# Fitting a helical minibinder to VNG_1401C

The starting design is an 83-residue minibinder whose four helices sit against UPF0179 protein VNG_1401C from *Halobacterium salinarum*. All structures and binding effects here are computed, not measured in a laboratory.

Target sequence: MPITLLGPRLADPGTEFVYHGPADDCEGCPYRQQCLNLTEGVRYEVTDVREGGQVLDCAVHDEGAVAVDVEPTTIPATVPSKGAYAGSKGKLAGPCPHTECPSHEFCEPAGASFDTEYQIAEIDGEPPHDHCALDRDLTLVEFAPAER

Starting binder: GKSLEELWERARKVARIVNEIREEIKEGGSEELLREFYRYDPMRQLTMLILNIKKFKDYKKYEDKIKEYEEILKELRRELRRR

A model of the two together, with the target as the first chain:
């Protein structure tokens, strides 16, 4: 079961995050080698907090770190509505310059790339925006985690 | 799935984290805080929770708080743009 280190305020079951590589600020921590089992760009969910939430005295952390168990989870993302259904494959619709759009983080989601096809695990429905400034017809879906 | 009350409880927890991060970013923020923020991605989580909550007809009892959370998200998105 993959383990990673989170700051104490984030170390709670149900916390979701995208893994961006080994935490440089965890150098010298006794759990650092376990963090190498995570895959960059994958969204994870905390399933358990280790050692009762004991804050580890990591040499590079001001507030310390808490070891947690994690599992891959889905990436919420918008896709073109045509052909979007659970069990199909989809791609992001393309980059968008409108960074204040409430859907922007789903149109350019961390952990997904514009040139990759993803399995659609679930349809979430309407995206949070009222109107797409690029006049795209978008559906909010859950991309399945990459298998490794 | 999850009940409205389960989603609401998670939304409150995530919103507290979002607001704490917003306040720290307004005070300059640290590189470590920003790295944890991008790693944690609480804005996406809160937005998804709000969307799912709004699927329940009963969500109206939380409507004032949801509007407050949406305003916090707007402000944080603008602050992050400046960085």
């Amino acid at each position: 079961m993959p383990i990673t280190l989170l700051g104490p305020r984030l170390a709670d079951p149900g916390t979701e995050f995208v893994y961006h590589g080994p935490a440089d600020d965890c150098e010298g921590c006794p759990y650092r080698q376990q963090c190498l089992n995570l895959t960059e760009g994958v969204r994870y969910e905390v399933t358990d907090v280790r050692e009762g939430g004991q804050v580890l005295d990591c040499a590079v952390h001001d507030e310390g770190a808490v070891a947690v168990d994690v599992e891959p989870t889905t990436i919420p993302a918008t896709v073109p509505s045509k052909g979007a259904y659970a069990g199909s494959k989809g791609k992001l619709a393309g980059p968008c310059p409108h960074t204040e759009c409430p859907s922007h983080e789903f149109c350019e989601p961390a952990g997904a790339s514009f040139d990759t096809e993803y399995q659609i695990a679930e349809i979430d429905g309407e995206p949070p925006h009222d109107h797409c400034a690029l006049d795209r017809d978008l559906t909010l879906v859950e991309f399945a985690p990459a298998e490794r | 799935g999850k009940s409205l009350e389960e989603l609401w409880e998670r939304a409150r927890k995530v919103a507290r984290i979002v607001n704490e991060i917003r306040e720290e970013i307004k005070e300059g923020g640290s590189e470590e805080l920003l790295r944890e923020f991008y790693r944690y991605d609480p804005m996406r989580q809160l937005t998804m929770l709000i969307l799912n909550i709004k699927k329940f007809k009963d969500y109206k009892k939380y409507e004032d708080k949801i509007k407050e959370y949406e305003e916090i998200l707007k402000e944080l998105r603008r602050e992050l743009r400046r960085r």

The binder's helix 3 runs along the target's E16–V18 strand, passes R43 and rests against a hydrophobic patch around P76 and F106. Helix 1 faces the target's R9, L10 and G14, helix 2 approaches its D62 loop, and helix 4 meets its T99–E105 stretch.

Each round edits the baseline, the best design so far, and is compared with it. Edited positions always belong to the binder.

## The D62 loop and the V18 strand

What does E32->K do in helix 2?

Prediction: Computed binding goes up slightly. The glutamate sits near the target's D62, another negative charge, whereas lysine only grazes V60, H61 and D62. Relief of repulsion probably explains the gain, and K32 joins the baseline.

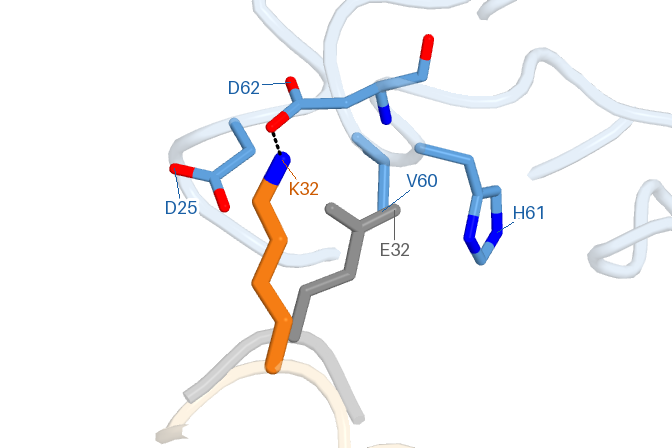
E32->K beside target D25, V60, H61 and D62, with the old side chain gray, the new one orange and target residues blue. Each close-up shows one of several predicted models, with close polar atoms joined by dashes; a bond that most other predictions lack is treated as absent in the text.

How do R39->P, Q45->A and R81->K fare together?

Prediction: They impair computed binding and are dropped. In the baseline, R39 and Q45 hydrogen-bond to the target's backbone, and R81 touches target E100. The variant cannot be placed reliably, so its contacts are unknown. Proline can disrupt a helix, but no single edit can be blamed.

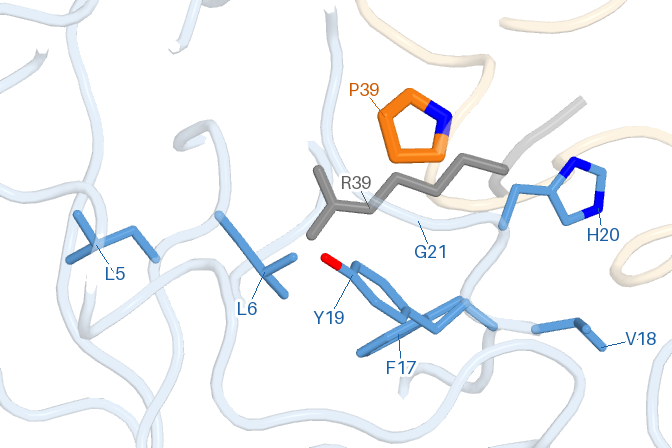
R39->P near target F17, V18, Y19 and H20.

What about lengthening an acid with D41->E?

Prediction: Computed binding is essentially unchanged. D41 has no consistent partner in this baseline, while glutamate forms a salt bridge with target R43. Salt bridges lost elsewhere may offset that, and D41 stays.

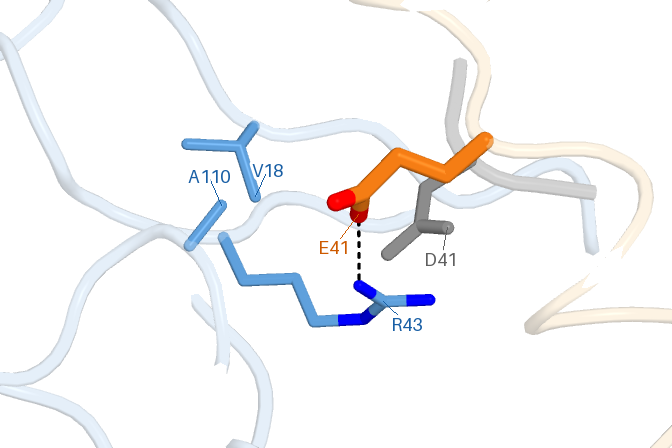
D41->E with target V18, R43 and A110.

## Around G14 and the F106 patch

What happens with R10->L, R39->I and R44->M?

Prediction: Computed binding goes up sharply, and all three enter the baseline. At position 10, leucine keeps the contact with target G14 but gives up a hydrogen bond to P13. Isoleucine at 39 loses the backbone bond to target V18. Methionine at 44 lies against target P76, F106 and P109 without bringing a positive charge near R43. That looks favorable, though this round alone cannot divide the credit.

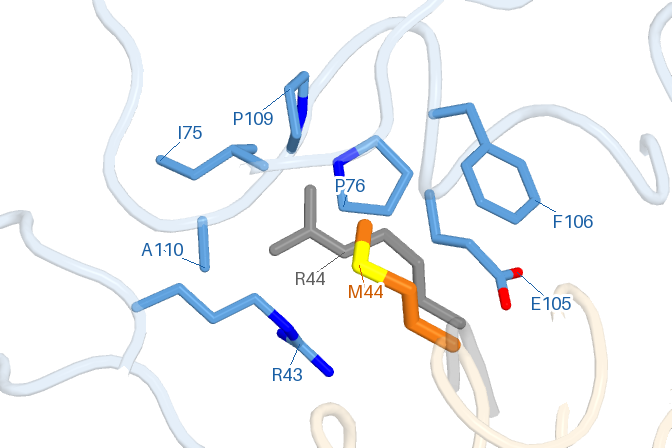
R44->M among target R43, P76, E105, F106 and P109.

How does the interface take the charges of I17->K, T47->D and M48->E?

Prediction: Computed binding stays about level, so the baseline stands. K17 adds a salt bridge to target D12, and E48 one to target R43. However, positions 47 and 48 both leave target F106, and their new acids lie near the target's E105, E16 and E142. The binder shifts, and gains and losses plausibly cancel.

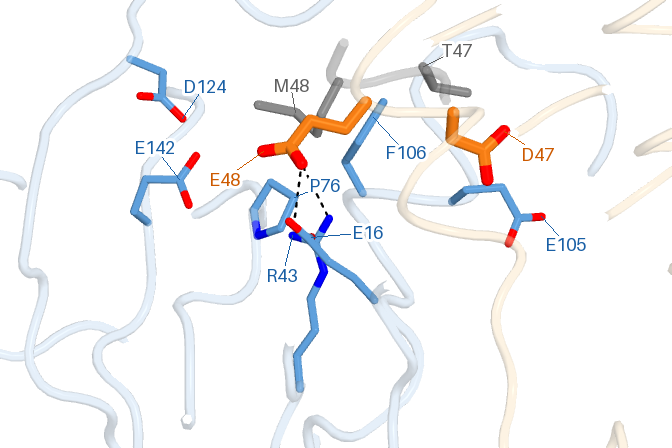
M48->E and T47->D near target E16, R43, E105, F106 and E142.

What does M44->R do on its own?

Prediction: Computed binding goes down steeply. Arginine still touches the patch and regains hydrogen bonds to the backbone of target P76 and A110, but it again sits near target R43. Positive charge appears costly in this largely nonpolar spot, so the baseline keeps methionine.

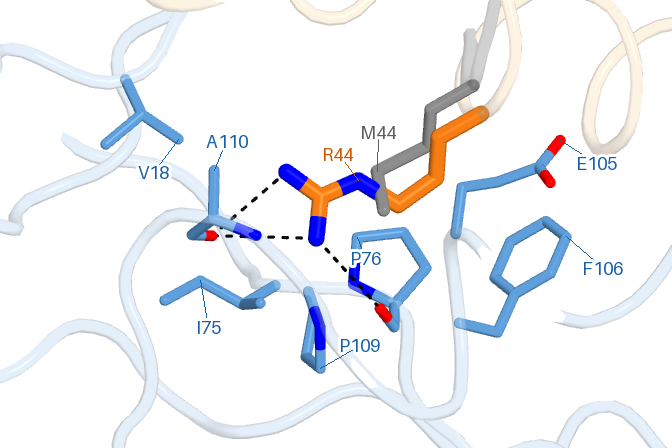
M44->R with target P76, F106, P109 and A110.

And M44->I?

Prediction: This edit is predicted to improve binding slightly, and it is carried forward. Isoleucine keeps methionine's contacts with target E105 and F106 but not R43, P76 or P109, so local packing does not explain the gain. A new salt bridge between binder K55 and target D124 may contribute.

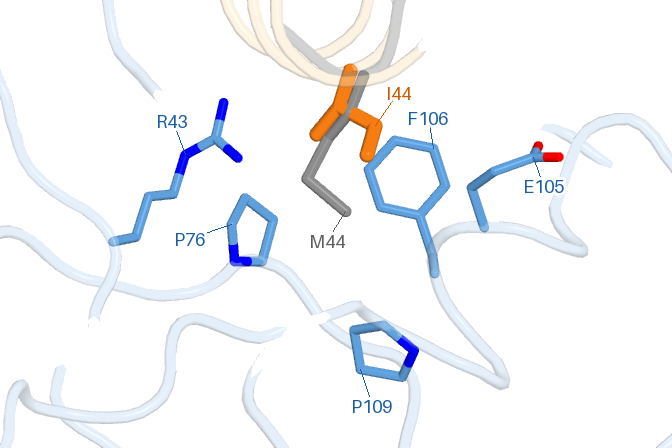
M44->I beside target R43, P76, E105 and F106.

## Between E16 and R43

How does D41->E behave in the current baseline?

Prediction: Computed binding goes down, and aspartate stays. D41 now hydrogen-bonds with target V18 and R43, besides forming a salt bridge with R43. Glutamate keeps the salt bridge but loses both hydrogen bonds, suggesting that its extra carbon fits this arrangement poorly. The same edit can fare differently once its surroundings change.

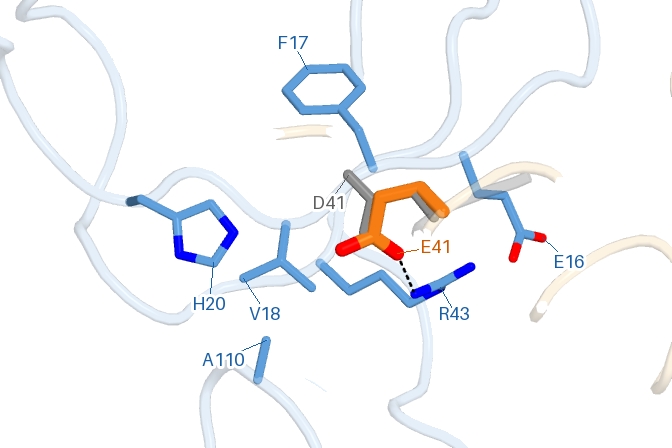
D41->E against target F17, V18 and R43.

What comes of Q45->R, opposite the target's E16?

Prediction: It is predicted to impair binding greatly and is discarded. Glutamine hydrogen-bonds to the backbone of target G14 and E16. Arginine trades the E16 backbone bond for a salt bridge, while the binder moves and helix 1 loses contacts. The longer side chain may not fit without displacing its neighbors.

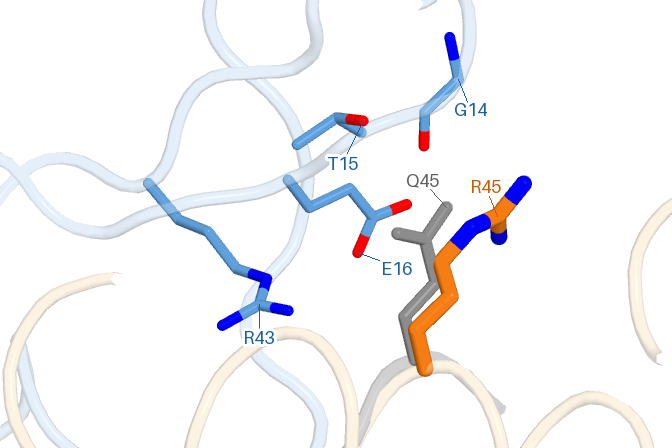
Q45->R alongside target G14, T15, E16 and R43.

## The R9–E16 stretch and its neighbors

What is the effect of E24->Y in helix 1?

Prediction: Computed binding goes down. Tyrosine gives up glutamate's salt bridge with target R9 for a hydrogen bond to target D62, and the binder's I17 and E20 also lose hold of R9. The acid probably helps seat this helix, and it remains.

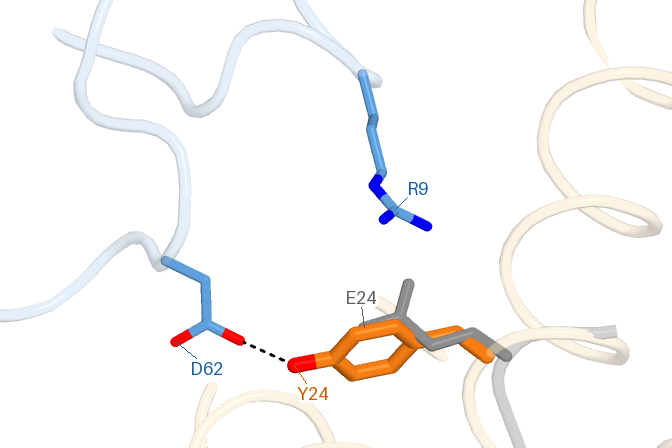
E24->Y with target R9 and D62.

What if L10->R, L33->Y and E36->D arrive together?

Prediction: Computed binding drops a long way, and none is kept. Y33 hydrogen-bonds to target R9, which leucine only brushes. D36 exchanges a bond to the target's D62 backbone for a salt bridge with R9. Arginine at 10 leaves target G14 for target E45. These contacts alone do not reveal which edit is responsible.

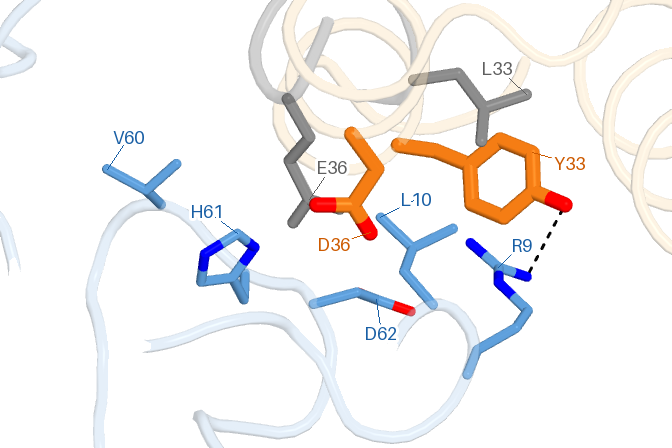
E36->D and L33->Y near target R9, L10, H61 and D62.

What does L10->R do alone?

Prediction: Computed binding again falls steeply, so this edit could account for the previous result. Arginine pairs with target E45 instead of resting on G14, and the binder's K13 loses its contacts with target D12 and P13. Leucine, which stays, likely holds helix 1 against the backbone that glycine leaves exposed.

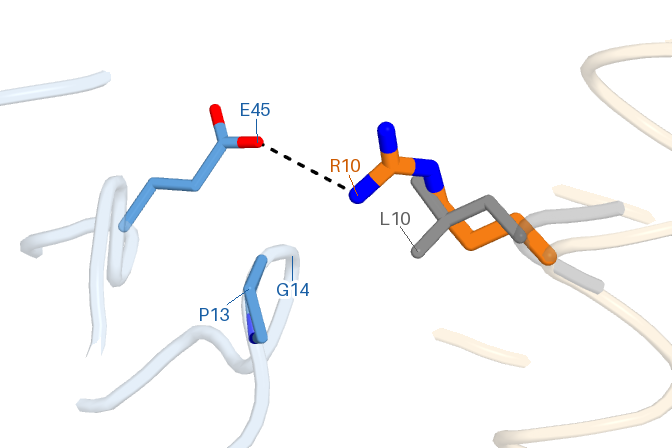
L10->R with target P13, G14 and E45.

How about combining D41->E, Q45->A and R81->K?

Prediction: The trio is predicted to impair binding severely and is set aside. E41 keeps most of aspartate's contacts, and K81 adds a salt bridge to target E105, but alanine loses glutamine's hydrogen bonds to target G14 and E16. That loss is a plausible cause, although D41->E is already unfavorable by itself.

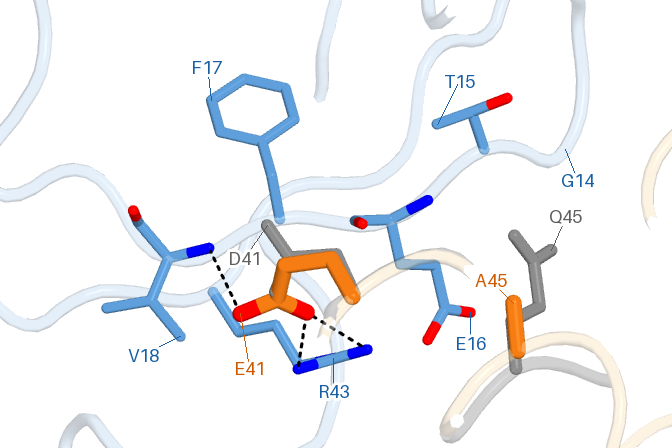
D41->E and Q45->A along target G14–V18 and R43.

What does an aromatic ring bring in I17->Y?

Prediction: Computed binding hardly moves, and isoleucine is retained. Both side chains lie against the target's R9 and L10. The binder shifts, but this position seems to have room for a ring.

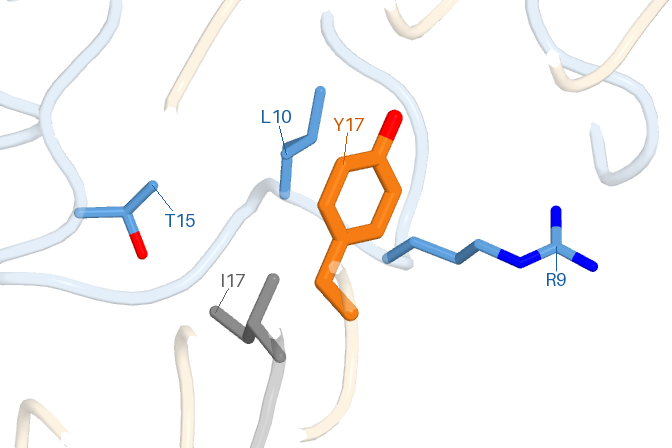
I17->Y beside target R9, L10 and T15.

What follows from shortening a side chain with Q45->S?

Prediction: There is little change in computed binding. The binder repositions, and serine hydrogen-bonds to target E16 and R43, perhaps compensating for glutamine's lost bonds to the target backbone. Q45 stays in the baseline.

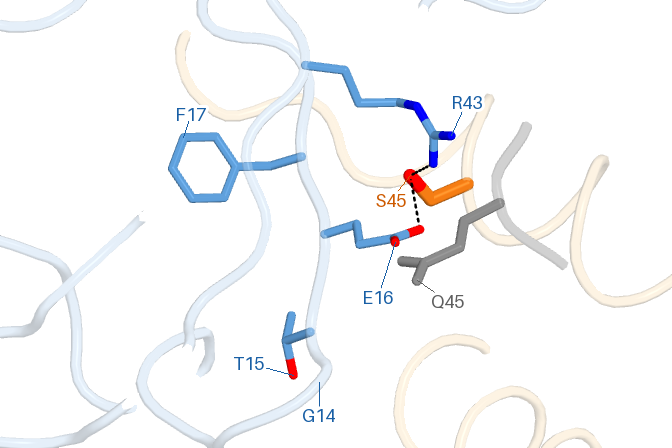
Q45->S near target G14, T15, E16 and R43.

## The T99–E105 stretch

How does R77->Y play out in helix 4?

Prediction: Computed binding goes down, so arginine is kept. It hydrogen-bonds to the backbone of target T99 and C101, rests on P102 and pairs with E105. Tyrosine merely touches E105, suggesting that this acidic stretch suits arginine's charge and multiple hydrogen-bond donors.

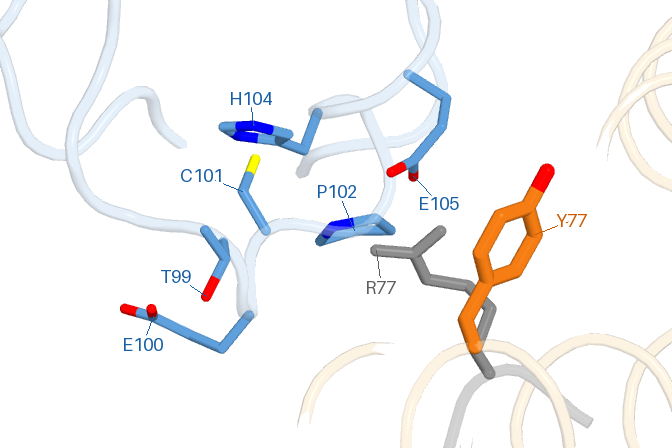
R77->Y with target T99, C101, P102 and E105.

## The whole interface

The best design carries R10->L, E32->K, R39->I and R44->I. Its computed binding is far better than the starting design's, with moderate confidence in the modelled interface.

Final binder: GKSLEELWELARKVARIVNEIREEIKEGGSEKLLREFYIYDPMIQLTMLILNIKKFKDYKKYEDKIKEYEEILKELRRELRRR

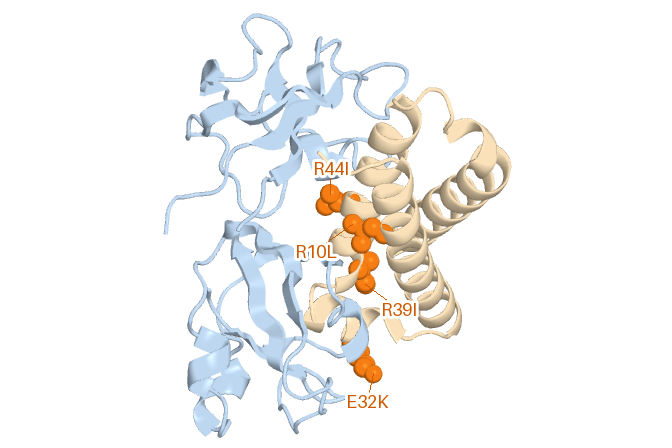
The final complex, with the target pale blue, the binder pale orange and side chains that differ from the start as orange spheres.

So what does this target want? The predictions most clearly favor nonpolar side chains at two binder positions: leucine at 10 against target G14, and isoleucine or methionine at 44 against target F106. Arginine at either carries a large predicted cost.

Around these, the predictions favor well-fitted polar groups: aspartate at 41 for target V18 and R43, a neutral hydrogen-bonding residue such as glutamine or serine at 45 for target E16, glutamate at 24 for target R9, and arginine at 77 for target E105. Lysine at 32 is mildly preferred to an acid near target D62. Positions 17, 47 and 48 supply packing but appear more tolerant, and isoleucine at 39 is never tested alone.

The predictions argue against arginine at 45, tyrosine at 24 or 77, and the longer acid at 41. Above all, they discourage adding a salt bridge at the expense of existing packing or hydrogen bonds to the target's backbone.